# Designing a minibinder for an IPExxxVDY family protein

The target is an IPExxxVDY family protein from Flavobacteriaceae.

Target sequence: MLFIDSIPYKLGSTFEAISIDLQLVKHFTENLSLYRSYRSSEIYLFGKMFESVCYLWFHNNTLDIVDYVFHKSHYVFIKDSINEELPLEYNLRQDPNINEVRPYTYFNKTAISLVELKREYFKLQVSSIPSMPLIKTD

Starting binder: NNVSPDMQRHLNRQAVPYLRRTLPYLRREVARLARSRSRRDRAAIARMKREIRGILAALRRAQ

This is the structural model for those sequences.
Amino acid sequence: MLFIDSIPYKLGSTFEAISIDLQLVKHFTENLSLYRSYRSSEIYLFGKMFESVCYLWFHNNTLDIVDYVFHKSHYVFIKDSINEELPLEYNLRQDPNINEVRPYTYFNKTAISLVELKREYFKLQVSSIPSMPLIKTD
Amino acid sequence: NNVSPDMQRHLNRQAVPYLRRTLPYLRREVARLARSRSRRDRAAIARMKREIRGILAALRRAQ
């Protein structure tokens, strides 16, 4: 998927390889930590520049999850653009049989989901963990 | 940092399923290595058991 290659933080990277622009948000355990990127609050995806806040989840010193928070006005464009890069059978969708409330797919060792947030935002979540699409937690 | 209270609650809640899913993984690995006499494997078990304790403590705080 081309858009994954545009993300400046590569899943599987060590913390030391990418730590220069990161601010600690929280250590949940000795081995699970959450950081916010200090990199510009912009990301270039799908031929456009977006304002976005980026969160990084490290487990055992390894980047497992990248979250990008966007204003809801970008939701349809981002969802459609992701689906254009995916095979049809892997398009983002909600599965009504799993009690999951967010579009999700797992393709090419990468889990991708769109998660609604409060206050008119959503996040794009990219993860190396195939079971990371969460049962509704809000 | 500039993490809003709503975002902080969301991120804290997201950590719970992550931790819960990691726990059985660690337990299976400890069990798999339980009979090894290797110093490397014993050290790995000790690290995993410490992580299990840390996860359980974090889950209790989240309740």
């Amino acid at each position: 998927m081309l858009f994954i290659d545009s993300i400046p933080y590569k899943l599987g990277s060590t913390f030391e390889a990418i730590s220069i622009d990161l601010q600690l948000v929280k250590h949940f355990t000795e081995n699970l930590s959450l950081y916010r990127s200090y990199r510009s609050s912009e990301i270039y995806l799908f031929g456009k520049m977006f304002e976005s806040v980026c969160y990084l989840w490290f487990h055992n010193n390894t980047l497992d999850i990248v979250d990008y928070v966007f204003h809801k006005s970008h939701y349809v464009f981002i969802k459609d653009s992701i689906n254009e890069e995916l095979p049809l059978e892997y398009n983002l969708r909600q599965d009504p049989n799993i009690n999951e409330v967010r579009p999700y797919t797992y393709f090419n060792k990468t889990a991708i989901s769109l998660v609604e947030l409060k206050r008119e935002y959503f996040k794009l979540q990219v993860s190396s963990i195939p079971s990371m699409p969460l049962i509704k937690t809000d | 940092n500039n993490v809003s209270p709503d975002m902080q609650r969301h991120l804290n809640r997201q950590a719970v399923p992550y931790l819960r899913r990691t726990l059985p993984y660690l337990r299976r690995e400890v069990a798999r290595l339980a009979r090894s006499r290797s110093r490397r494997d014993r050290a790995a078990i000790a690290r995993m058991k410490r992580e299990i304790r840390g996860i359980l403590a974090a889950l209790r705080r989240a309740q």

Every structure and binding change described here comes from a computational model, not from observation.

## Step 1: E51N

What happens when E51, in the binder's second helix, becomes a shorter, neutral asparagine?

Prediction: E51N scores below the starting design. The glutamate rests against target N31, whereas asparagine hydrogen-bonds to both N31 and E30 of that target loop. Meanwhile, binder R50 loses its salt bridge to target E30, so the new bonds may come at a neighbor's expense. The starting design remains the parent sequence.

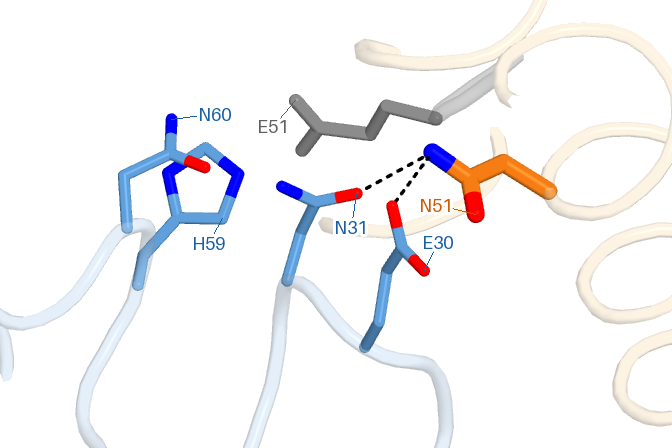
E51N near target E30, N31, H59 and N60, with the old side chain gray, the new one orange and target residues blue. Only one of the repeated predictions is pictured each time, with dashes for its possible hydrogen bonds; a bond that most other predictions lack is treated as absent in the text.

## Step 2: A15L

How does the binder's first helix respond to leucine in place of A15?

Prediction: The calculation strongly disfavors A15L. Alanine's methyl group sits against target F28 and W57. With leucine, the model cannot place the binder reliably, so there are no new contacts to read. Crowding against those aromatic rings is a plausible cause. Alanine stays.

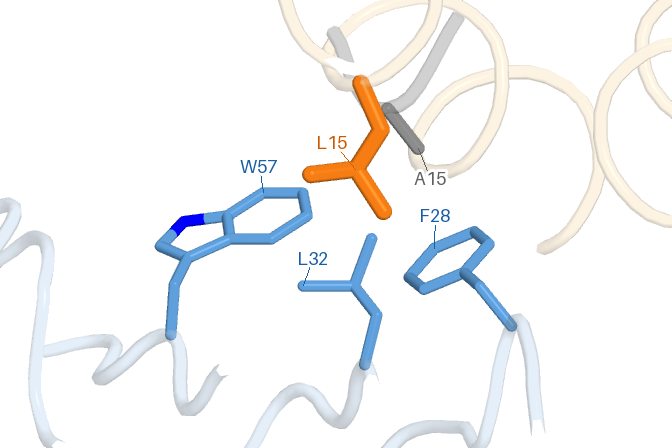
The A15L variant laid onto the earlier pose, beside target F28, L32 and W57.

## Step 3: Q8M

What follows from exchanging polar Q8, in the first helix, for methionine?

Prediction: Q8M is predicted to bind far better. Glutamine only grazes target V25 and K26, while methionine packs against both. Its flexible, nonpolar side chain probably suits the valine and the hydrocarbon stretch of the lysine better than an amide does. Binder P17 also gains contact with target P133. Q8M enters the parent sequence.

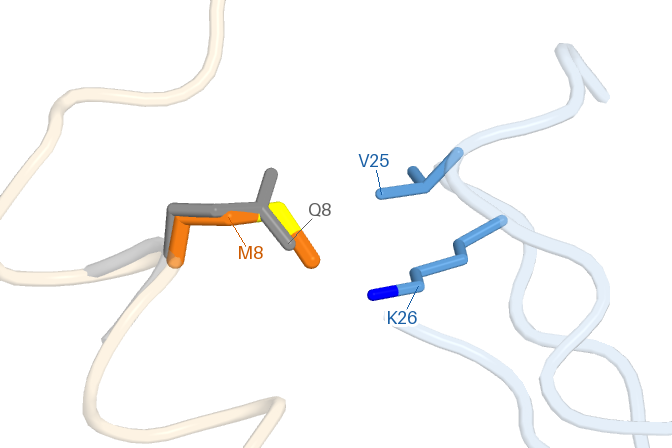
Q8M beside target V25 and K26.

## Step 4: R35D

Does reversing the charge at R35, in the loop between the binder's helices, matter?

Prediction: R35D scores level with the parent sequence. Neither arginine nor aspartate makes lasting contact with the target, which likely explains why so sharp a chemical change passes unnoticed. The substitution is not kept.

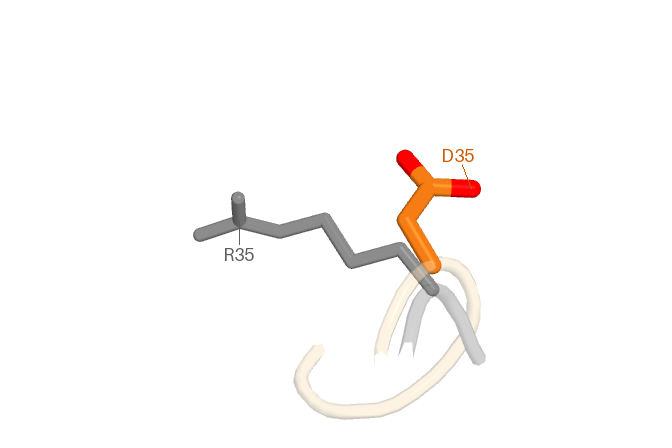
R35D, with no target residue close enough to be drawn.

## Step 5: E51H

How does histidine compare with glutamate at binder position 51?

Prediction: The calculation disfavors E51H. In the current parent sequence, E51 touches target N31 and hydrogen-bonds to target H59. Histidine lies against both but lacks that bond, suggesting that mere contact cannot replace the carboxylate. Elsewhere, binder P17 leaves target P133, and binder R21 loses its hydrogen bond to the backbone of target S131. E51 is retained.

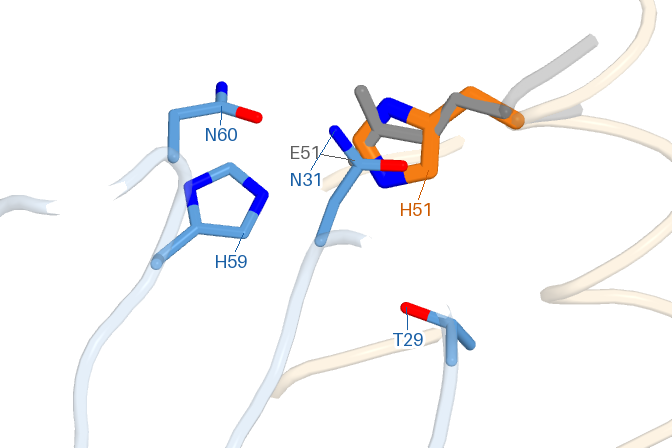
E51H near target T29, N31, H59 and N60.

## Step 6: Y18F and R50K

What do two conservative substitutions, Y18F in the first helix and R50K in the second, do together?

Prediction: The pair is predicted to bind worse. Phenylalanine keeps tyrosine's packing against target L32, H59, D64, I65, I129 and M132 and adds W57, but it has no hydroxyl to hydrogen-bond to D64. Lysine preserves the salt bridge to target E30, while binder R21 loses its bond to target S131. The missing hydroxyl is a reasonable suspect, although neither substitution is tested alone. Both are dropped.

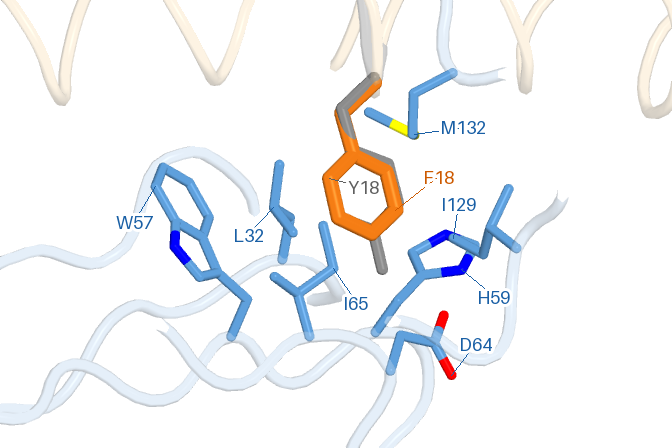
Y18F among target L32, W57, H59, D64, I65, I129 and M132.

## Step 7: N1Q

What if N1, at the binder's N-terminus, is lengthened to glutamine?

Prediction: N1Q makes essentially no difference to the calculation. Asparagine hydrogen-bonds to the backbone of target L24, whereas the glutamine uses its own backbone to bond to target R36. This loop end apparently has more than one comparable resting place. The parent sequence is unchanged.

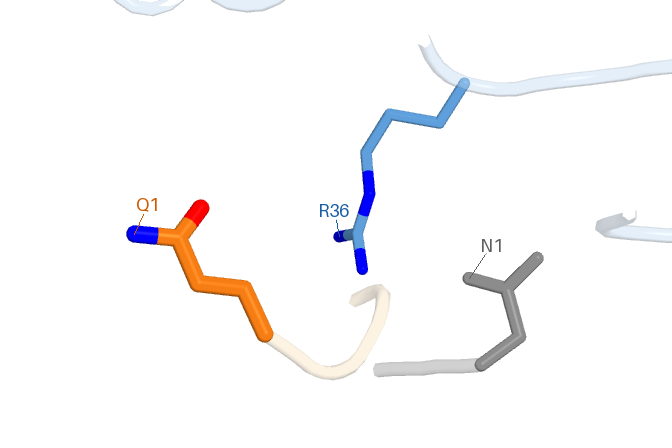
N1Q near target R36, with the old binder laid onto the new pose.

## Step 8: R61F

How does phenylalanine fare in place of R61, near the end of the second helix?

Prediction: R61F scores below the parent sequence. Arginine merely brushes target F28, and the new ring finds no stable partner. Binder R21 also loses its hydrogen bond to target S131. The local contacts explain little here, and R61 stays.

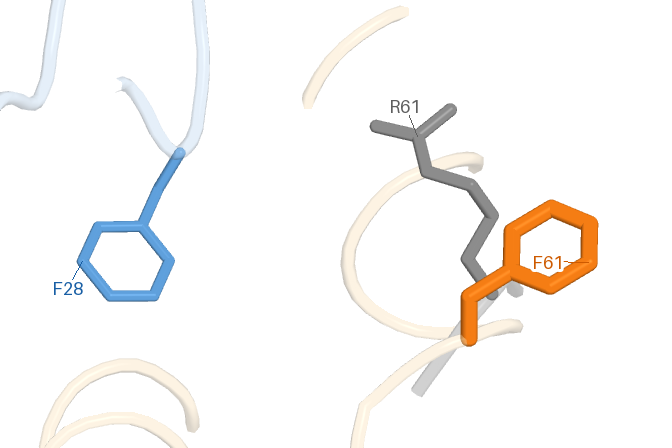
R61F near target F28.

## Step 9: M7N and R21Q

What comes of placing two neutral amides, M7N and R21Q, in the first helix?

Prediction: This variant is predicted to bind far worse. M7 lies against target Y55 and V69, a nonpolar surface that the shorter, polar asparagine fails to engage. R21 hydrogen-bonds to the backbone of target P130 and S131, while glutamine only skims that loop.

Binder V3 and M8 also come away from target V25, and binder H10 from target L117, suggesting that the N-terminal region loosens. Either substitution could contribute, and neither is carried forward.

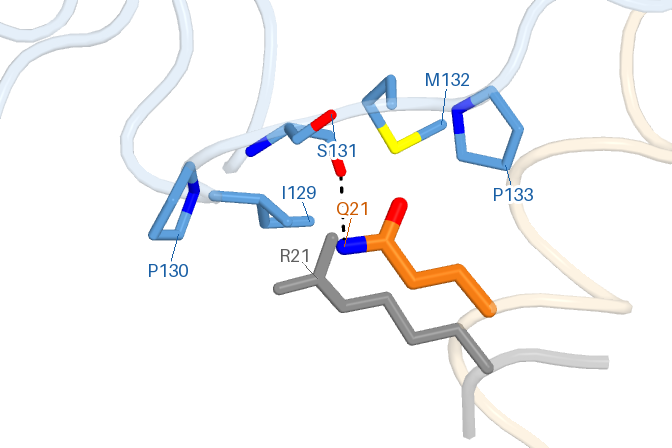
R21Q near target I129, P130, S131, M132 and P133.

## Step 10: A15I and I55F

What is the effect of enlarging a side chain on each binder helix, with A15I and I55F?

Prediction: The combination scores far below the parent sequence. Isoleucine keeps alanine's contact with target F28 but trades W57 for L32. Phenylalanine settles against target T29, which I55 hardly reaches. Binder M8 loses its packing on target K26, and binder H10 its packing on target K123.

Together with A15L, this suggests that extra bulk at position 15 displaces the helix, though I55F may share responsibility. Both substitutions are discarded.

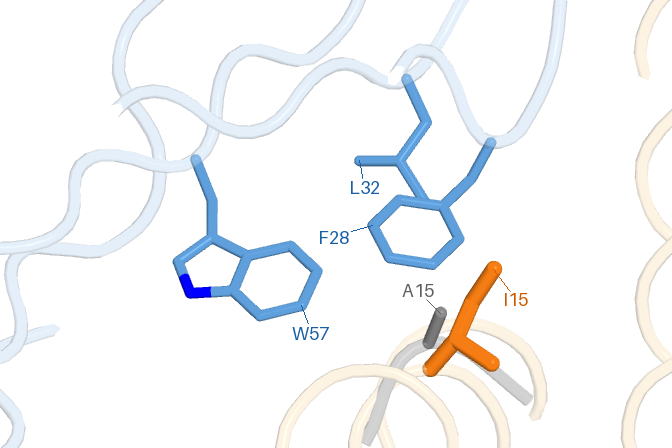
A15I beside target F28, L32 and W57.

## Step 11: L11F and Q14E

How does the first helix take an aromatic ring and a negative charge, through L11F and Q14E?

Prediction: The calculation favors the pair. Phenylalanine meets the same target residues as leucine, L34, Y55 and W57, and may fill this largely aromatic patch more fully. Q14 hydrogen-bonds to target D67 and K123. Glutamate instead forms salt bridges with target R102 and K123, still leaning on W57, although it lies close to the like charges of target D67 and E100.

Binder M7 shifts from target Y55 and V69 to L117, and binder L19 gains target T29. The improvement cannot be assigned to either substitution alone, and both join the parent sequence.

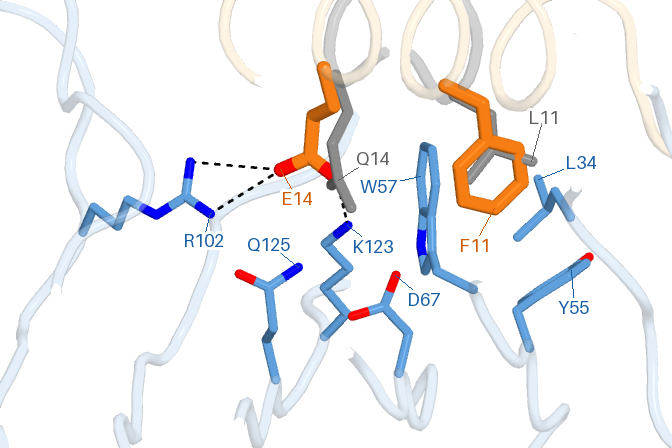
L11F and Q14E among target L34, Y55, W57, D67, R102, K123 and Q125.

## Step 12: T22S

What does removing a methyl group from T22, in the first helix, change?

Prediction: T22S is strongly disfavored by the calculation. Threonine and serine both make only marginal contact with target H59, but binder E51 loses its hydrogen bond to that histidine. The methyl may help position nearby side chains, though the contacts hardly account for so large an effect. T22 stays.

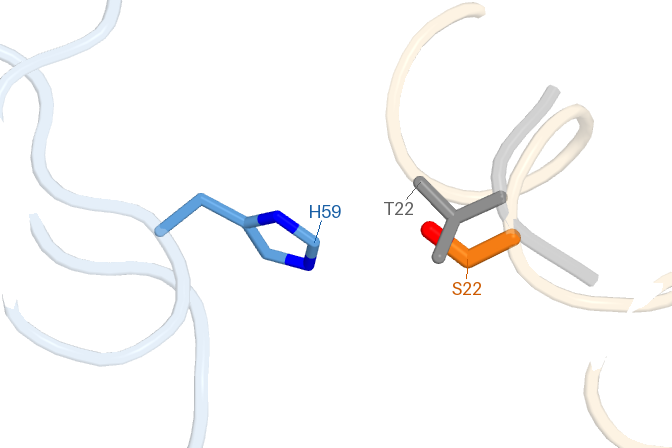
T22S near target H59.

## Step 13: P17A

What happens when P17, within the first helix, becomes alanine?

Prediction: P17A is predicted to bind better. Proline rests on target P133 and I135, while alanine has no persistent target contact. Binder E14 gains a hydrogen bond to target Q125, and binder Y18 loses contact with target W57.

Proline lacks the backbone NH needed for regular helical hydrogen bonding, so alanine may let the helix seat its other side chains better. P17A becomes part of the parent sequence.

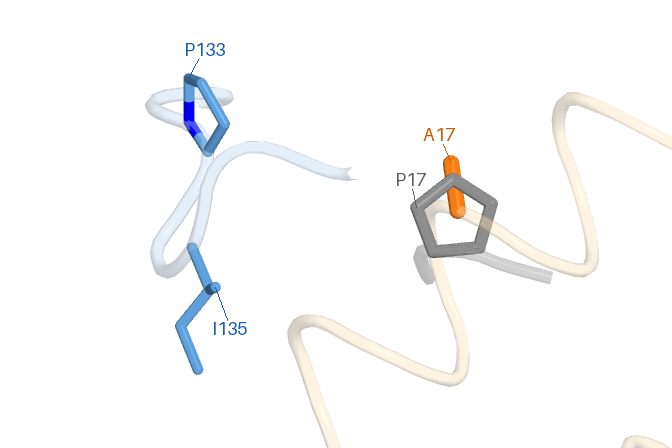
P17A near target P133 and I135.

## Step 14: D6V

How does nonpolar valine compare with D6, early in the first helix?

Prediction: D6V scores about the same as the parent sequence. Valine keeps aspartate's contact with target K118 but gives up the salt bridge to target R119, while binder Y18 gains a hydrogen bond to target H59. The bridge may be worth little, or the changes may offset each other. D6 is retained.

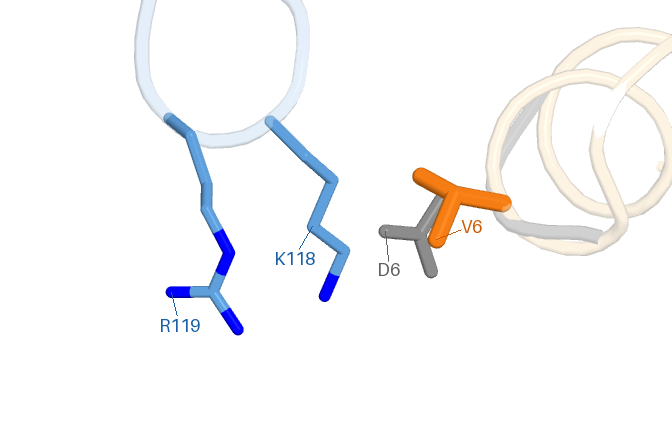
D6V beside target K118 and R119.

## Step 15: E51L

What does hydrophobic leucine do at binder position 51?

Prediction: E51L is predicted to bind far worse. Glutamate now hydrogen-bonds to target H59 and N60 and touches N31. Leucine keeps only the N31 contact, probably leaving those polar groups without a suitable partner. Binder Y18 gains a bond to target H59, but binder E14 loses its bond to target Q125. The substitution is dropped.

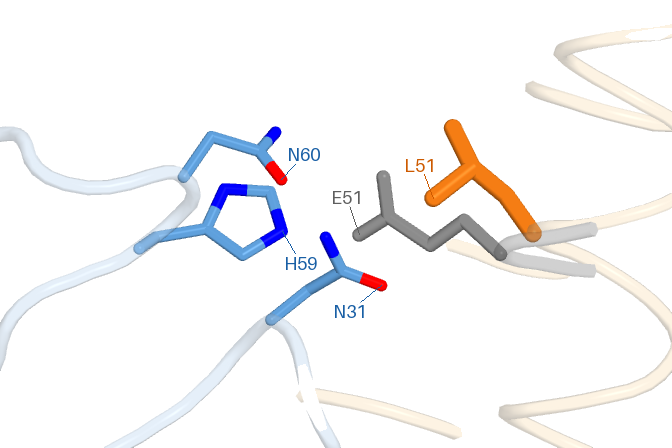
E51L near target N31, H59 and N60.

## Step 16: N1R

Does a positively charged arginine at binder position 1 change anything?

Prediction: The calculation shows no clear preference between N1R and the parent sequence. Asparagine lies against target Q23 and V25 and bonds to the backbone of L24. Arginine, like glutamine earlier, bonds through its backbone to target R36, an interaction that needs no particular side chain. N1 stays.

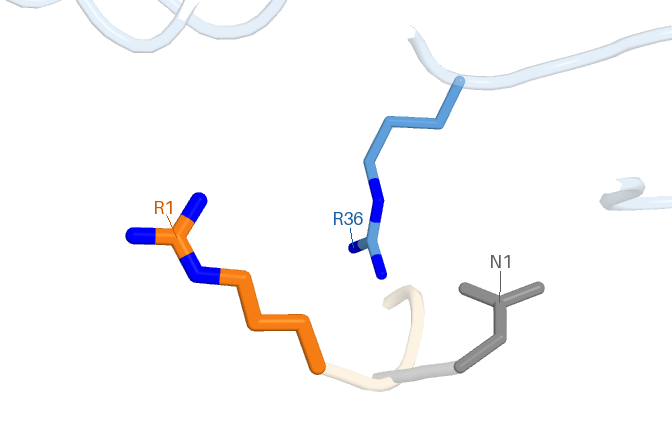
N1R near target R36, with the old binder laid onto the new pose.

## Step 17: E51Y

How does tyrosine, with its ring and hydroxyl, fare in place of binder E51?

Prediction: E51Y scores below the parent sequence. Tyrosine packs against target N31 and H59 and keeps a hydrogen bond to H59, but loses the one to N60. Binder Y18 also gains a bond to target H59. Since asparagine, histidine, leucine and tyrosine all fall short, glutamate's combination of charge and reach appears to matter. E51 is retained.

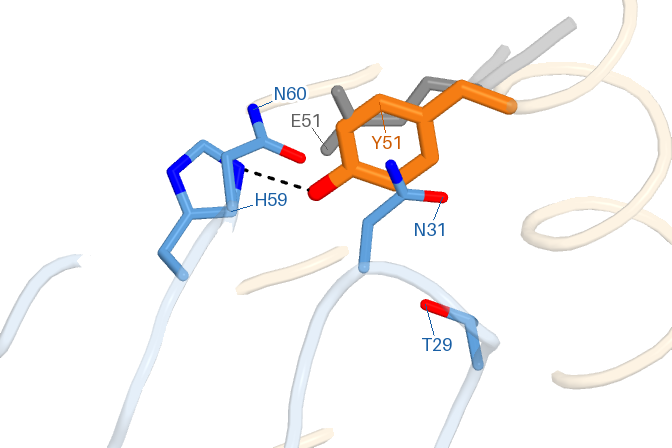
E51Y near target T29, N31, H59 and N60.

## The resulting design

The best design carries Q8M, L11F, Q14E and P17A. It is predicted to bind far better than the starting binder, and its interface is modelled with confidence.

Final binder: NNVSPDMMRHFNREAVAYLRRTLPYLRREVARLARSRSRRDRAAIARMKREIRGILAALRRAQ

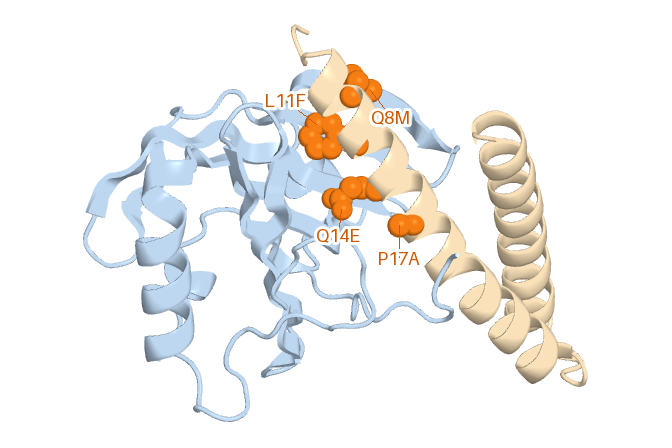
The final complex, with the target pale blue, the binder pale orange and the side chains that differ from the start as orange spheres.

## What this target wants from a binder

The predictions favor a first helix that lays nonpolar side chains across the target's strands. Binder M8 covers target V25 and K26, M7 meets L117, and F11 lies on L34, Y55 and W57. Position 15 appears to need a small residue against target F28 and W57, and alanine is preferred to proline at position 17.

Around this core, the favored design has well-matched polar groups. Binder E14, introduced together with F11, pairs with target R102 and K123. Binder Y18 packs on target L32, H59 and I65 while bonding to D64. From the second helix, R50 pairs with target E30, and E51 bonds to target H59 and N60.

The calculations argue against bulk at binder position 15, replacing E51, trimming T22 to serine and putting phenylalanine at position 61. They also disfavor M7N with R21Q and Y18F with R50K, though only as pairs. Binder positions 1, 6 and 35 tolerate the substitutions tried, without any predicted gain.